Designing a minibinder for an archaeal (Fe-S)-binding protein

The binder covers a surface of helices and loops on its target, an (Fe-S)-binding protein from Archaea, where nonpolar and aromatic side chains lie among charged ones. It is a 70-residue minibinder that meets this surface mainly through its first two helices.

Target sequence: MIKKMSVETENTKREIKEIIDKCVKCGLCRELCPVLKVVREEGYSPRGKVVMFENDVFEKIVYDCTLCKACEKSCPANLKLCSAFIKAREILVKQKREPHEARDIMKNIEKTGNPYGVKEETD

Starting binder: SSYEKEYRLYKRTLRRMIRYARRLKRRAKRKGSSRLRRLWRRTIRLTKKFQNMYDIDDEELIDELNDVIN

Modelled complex:
């Protein structure tokens, strides 16, 4: 089981590396990134995430991305950067490191039929 | 794959959230309740956040969600 999950994760990492292979770190993807405008830290930029993925670093910050594709439109190499960000999210889910809110919602729905986990009264 | 199984669970969860939001919309209209309308709008925001978090790109579910919003 552990080996099977590791193989799937390694395949996803390889797919990410193939997407970002031709990145030359020019930084043009930063210009219209709405998250970078707010946070103003390189790690939150599209280029910053590419560098992290190249080093096998996958962190929850990929969930701050709005997947708006502005970075893809700016990329002179036509990289499908949002596809790489989505695949990074898949790695986090496989590792059970995705944001807790989603897991809490699923538990609440299972218990009560609503996302808040509140027992509803019969009318 | 194991992710495909989880993705099906995420889609099922999203559908249940949409159904709950639709029920709230109907109740809010029926009772004229501003409190239920606020809960409905809060539930819509939570539902969109969940859909985005798991990248649920199911055309039918997206249409259902948009119908509840409008």

Every structure and binding outcome here is computed, not measured. Each variant makes one swap in the current lead, the best design so far, and is compared with it.

1. What does L46P do in the binder's second helix? It is predicted to leave the complex about as stable, so the starting design stays. Leucine rests against target I105, P115 and Y116, whereas proline only grazes Y116, and binder R42, K49 and N52 lose contacts too. Proline also tends to disrupt helices, and the contacts do not explain why it is tolerated.

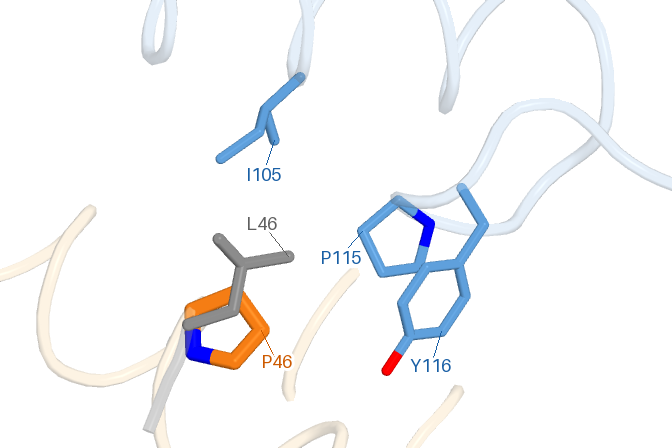
L46P beside target I105, P115 and Y116, with the old side chain gray, the new one orange and target residues blue. In every panel, a dashed line is a polar contact in that particular model; the text counts only contacts that most of the models share.

2. How does Y20G, in the first helix, fare? This variant is expected to be a much weaker binder and is dropped. The tyrosine lies against the target loop at N114, P115 and Y116 and hydrogen-bonds to target E120. With glycine, the binder cannot be placed reliably, which suggests that the ring helps anchor it.

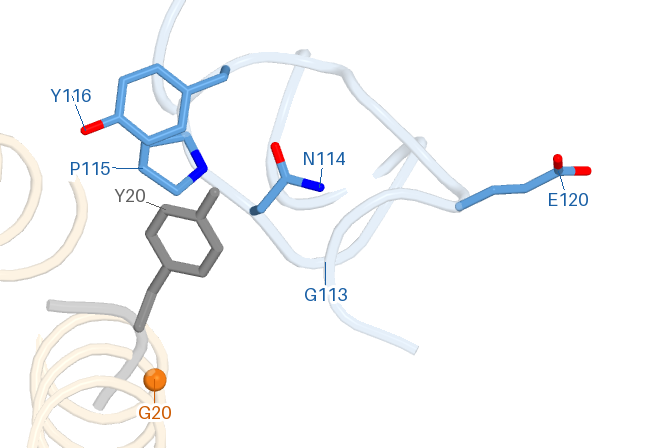
Y20G with target N114, P115, Y116 and E120.

3. What follows from D55G, in the loop after the second helix? The swap is predicted to destabilize the complex, so aspartate stays. Its packing against target I86 and salt bridge to R89 give way to glancing contacts with target L67 and R89, while binder Y10 loses target V93. Glycine probably leaves too little to hold this loop against the target.

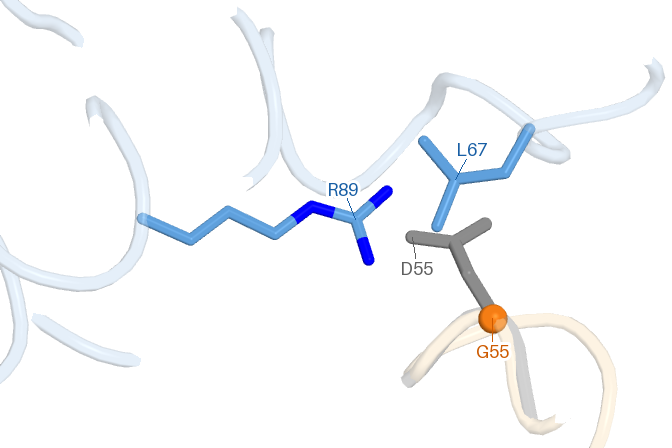
D55G near target L67 and R89, with the old binder laid onto the new pose.

4. Does L46I change the picture? The variant is expected to be a stronger binder and becomes the current lead. Isoleucine keeps target P115 and Y116 but gives up I105. Elsewhere, binder M53 gains a backbone hydrogen bond to target Y63, and binder K49 loses its salt bridge to target E101. Branching nearer the backbone may seat the helix more favorably.

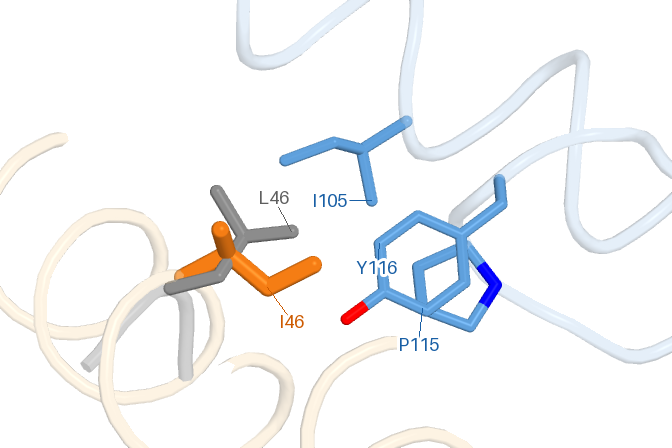
L46I with target I105, P115 and Y116.

5. What comes of K5E, a charge reversal in the first helix? It is predicted to stabilize the complex and joins L46I in the current lead. Neither lysine nor glutamate touches the target consistently, but binder Y3 gains a backbone hydrogen bond to target E8. The effect may be indirect, since negative charge generally suits the start of a helix.

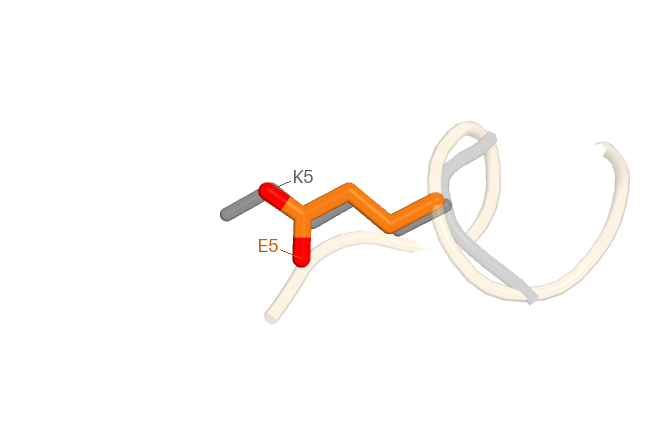
K5E, with no target residue close enough to be drawn.

6. How does the complex respond to S2G, near the binder's N-terminus? A large destabilization is predicted, and serine stays. In the current lead it only brushes target E8; glycine brushes E8 and K94, and the backbone bond from binder Y3 to E8 disappears. Glycine may loosen the helix end, though these small contact changes hardly explain so large an effect.

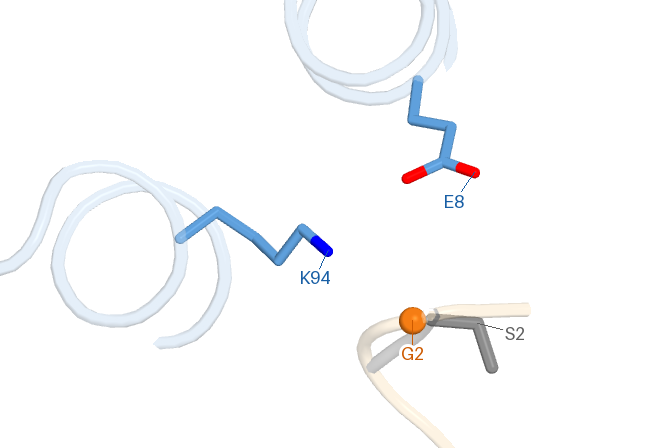
S2G with target E8 and K94.

7. What about T43Q, in the second helix? A far weaker binder is expected, and the swap is discarded. Threonine hydrogen-bonds to target Y116 through both backbone and side chain, while the glutamine variant yields no dependable bound structure. Glutamine can form hydrogen bonds too, but may be too long for this spot.

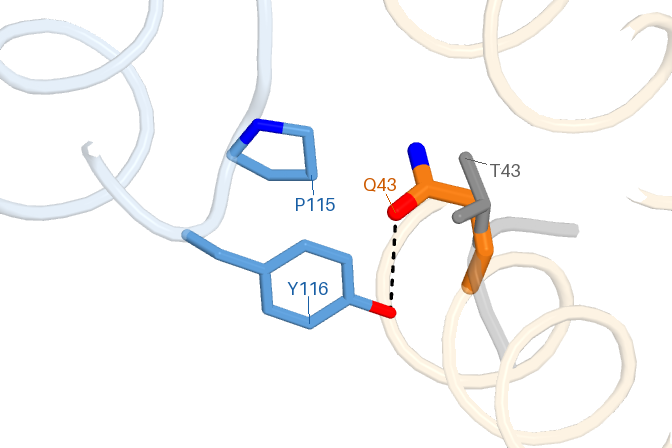
T43Q with target P115 and Y116.

8. What happens with M53W, near the end of the second helix? The swap is predicted to stabilize the complex greatly and is carried forward. Tryptophan keeps methionine's packing against target Y63, P99 and A102 and adds E101, though the backbone bond to Y63 goes. Binder N52 gains hydrogen bonds to target R89 and the T66 backbone, and binder D55 reaches target L67. The broad ring plausibly fills this area better, outweighing the contacts lost from binder Y3 to target E8 and K94 and from binder E6 to target K96.

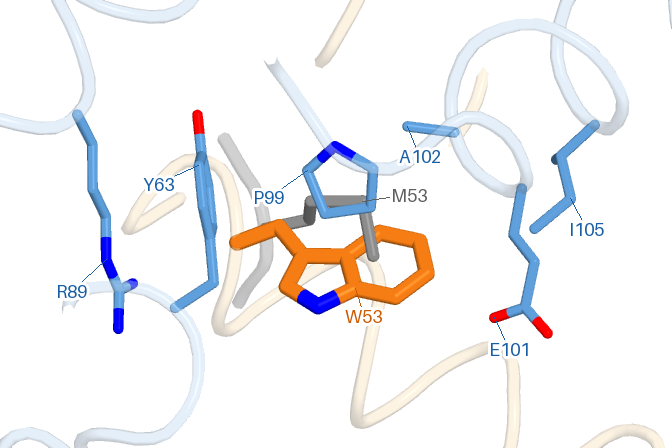
M53W among target Y63, P99, E101 and A102.

9. What is the effect of Y20K? The variant is expected to be a much weaker binder, so tyrosine remains. Its ring covers target N114, P115 and Y116, whereas lysine leaves the binding arrangement uncertain. Together with Y20G, this suggests that the target loop favors a flat ring, for which a long, flexible side chain is no substitute.

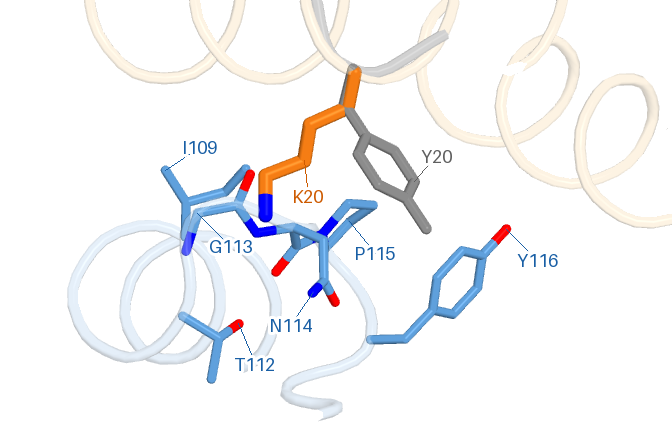
Y20K near target N114, P115 and Y116, with the variant laid onto the earlier design's pose.

10. How does Y54V play out at the end of the second helix? It is predicted to destabilize the complex and is not kept. Tyrosine sits against target A102, while valine makes no lasting contact, probably for lack of reach. Binder N52 also loses a hydrogen bond to target R89, and binder E6 approaches the like-charged target E98. New packing of binder E6 and T13 against target V93 and I109, respectively, apparently fails to compensate.

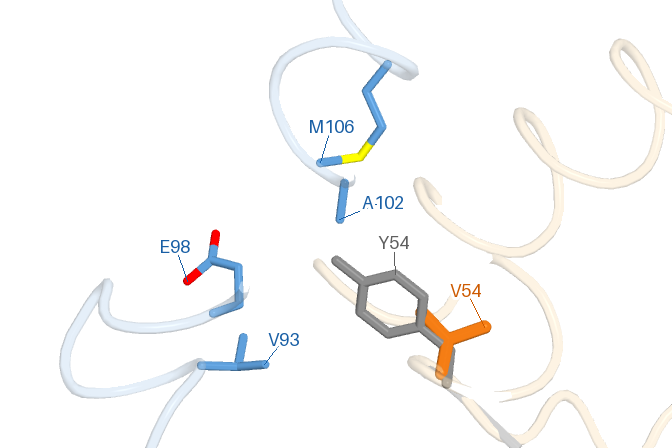
Y54V with target V93, E98, A102 and M106.

11. Where does Y10L, in the first helix, leave the design? A weaker binder is expected, so the current lead stands. Both side chains meet target M106, but binder S2 loses its hydrogen bond to target E8, and binder Y3 comes away from target E90 and V93. The larger tyrosine may help position the start of the helix.

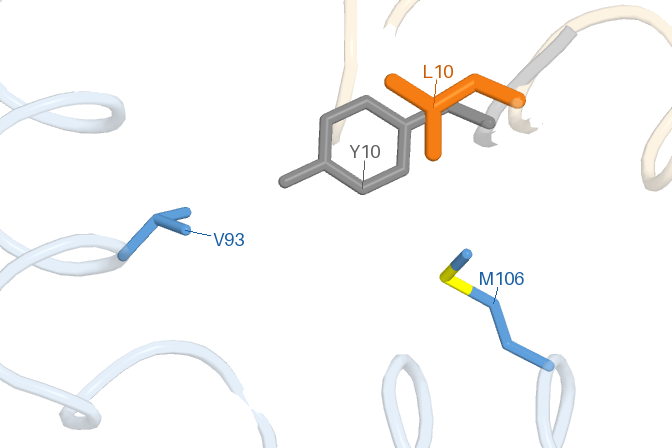
Y10L with target V93 and M106.

12. What does R27E do, farther along the first helix? Predicted stability is essentially unchanged, and arginine stays. Its salt bridge to target D123 is lost, and glutamate finds no regular partner. That bridge, at the very end of the target chain, probably contributes little.

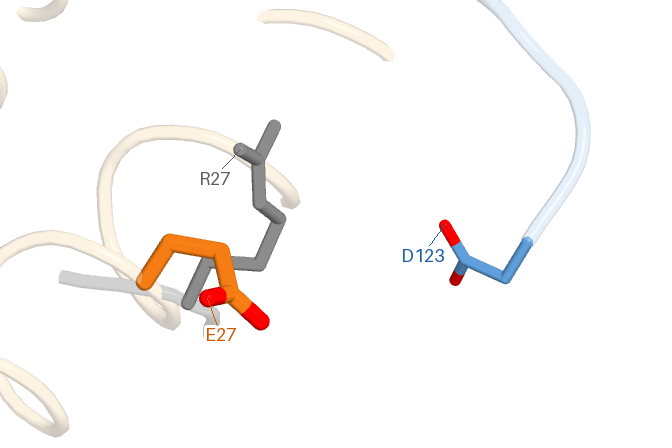
R27E with target D123.

13. How does I46V compare? The variant is expected to bind about as strongly, leaving isoleucine in place. Valine meets target I105 instead of P115 and Y116, while binder T13 gains target I109 and binder F50 loses target A102. Valine and isoleucine both branch next to the backbone, a shape that may matter more here than any particular contact.

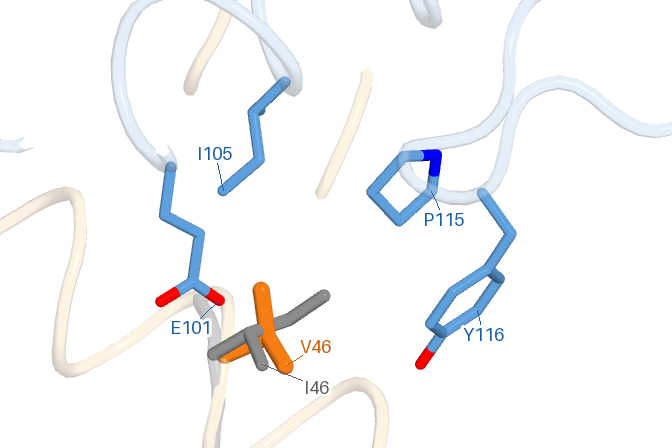
I46V with target I105, P115 and Y116.

14. What results from D55E? The swap is predicted to destabilize the complex severely and is rejected. Aspartate lies against target L67 and I86; glutamate keeps I86, loses L67 and forms a salt bridge with R89. Binder R30 also pairs with target D123, but binder S2 and Y3 lose their hold on target E8, E90 and V93. The extra length may shift the binder at a cost the new salt bridges cannot repay.

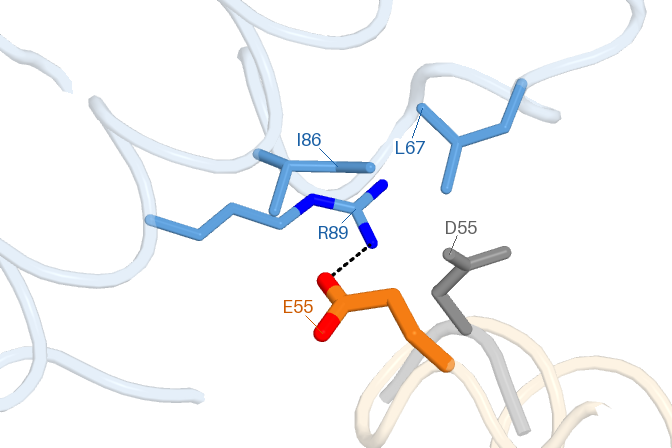
D55E with target L67, I86 and R89.

15. What about L39T, in the second helix? No real change in binding strength is expected, and leucine stays. Its packing against target Y116 dwindles to a light touch with threonine, and binder F50 loses target A102. Other binder residues surround Y116, which may make this contact dispensable.

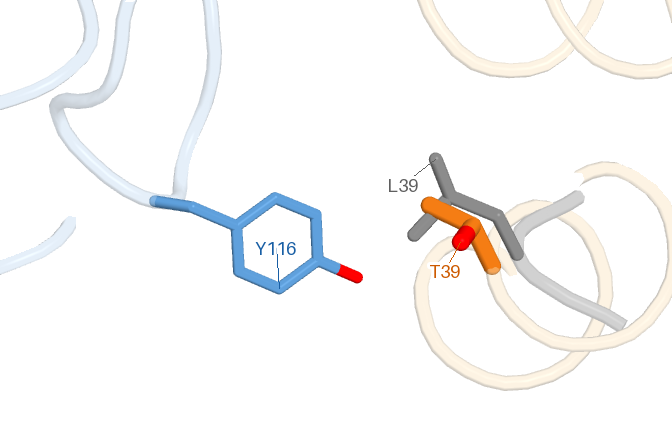
L39T with target Y116.

16. How does E6N fare in the first helix? It is predicted neither to stabilize nor to destabilize the complex, and is not adopted. Glutamate only skims target V93, and asparagine has no persistent contact, so there seems to be little at stake.

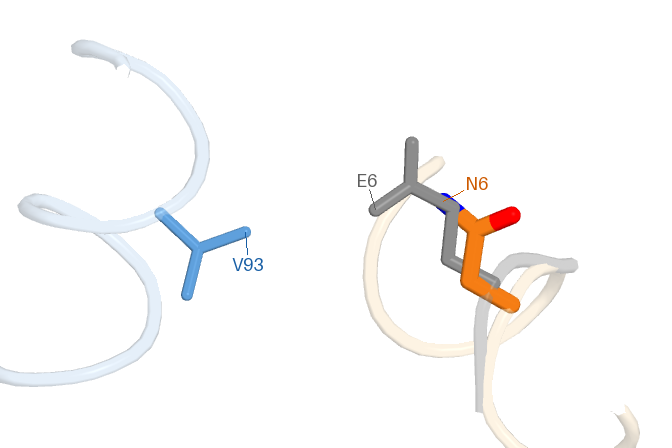
E6N with target V93.

17. What does Y3D do near the start of that helix? This variant is expected to be a far weaker binder, so tyrosine is retained. The ring's packing against target E90 and V93 is lost, and aspartate forms a salt bridge with target K94 but sits near the negative E8. Binder S2, N52 and D55 lose contacts, while binder E6 and Y54 gain some. Lost packing and charge repulsion probably outweigh the gains.

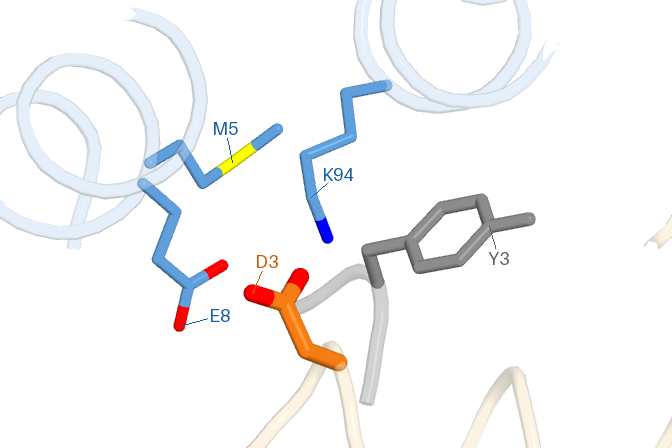
Y3D near target M5, E8 and K94, with the old binder laid onto the new pose.

The best design overall is K5E+L46I+M53W. Its interface is modelled with confidence, and it is expected to be a much stronger binder than the starting design.

Final binder: SSYEEEYRLYKRTLRRMIRYARRLKRRAKRKGSSRLRRLWRRTIRITKKFQNWYDIDDEELIDELNDVIN

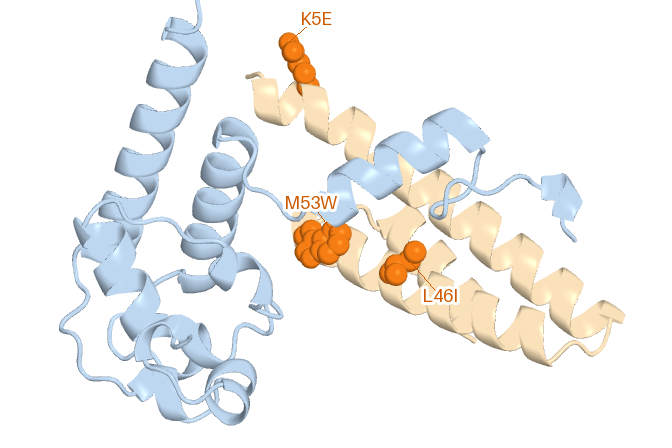
The final complex, with the target pale blue, the binder pale orange and the side chains of K5E+L46I+M53W as orange spheres.

For this target, the predictions favor aromatic side chains spread along the interface: binder W53 against target Y63, P99, E101 and A102, binder Y20 on the target loop from N114 to Y116, and binder Y3 on target E90 and V93. Tyrosine is also preferred to the smaller side chains tried at binder positions 10 and 54. Binder L9, T13, R16, M17 and F50 cover the target helix around I105, M106 and I109, though no swap tests them.

Elsewhere in the binder, the predictions favor short polar side chains at S2, T43 and D55, isoleucine or valine at position 46, and glutamate over lysine at position 5. Positions 6, 27 and 39 tolerate the swaps tried. The predictions argue against removing the interface tyrosines, placing glycine at position 2, 20 or 55, lengthening T43 or D55, and trading close packing for a salt bridge.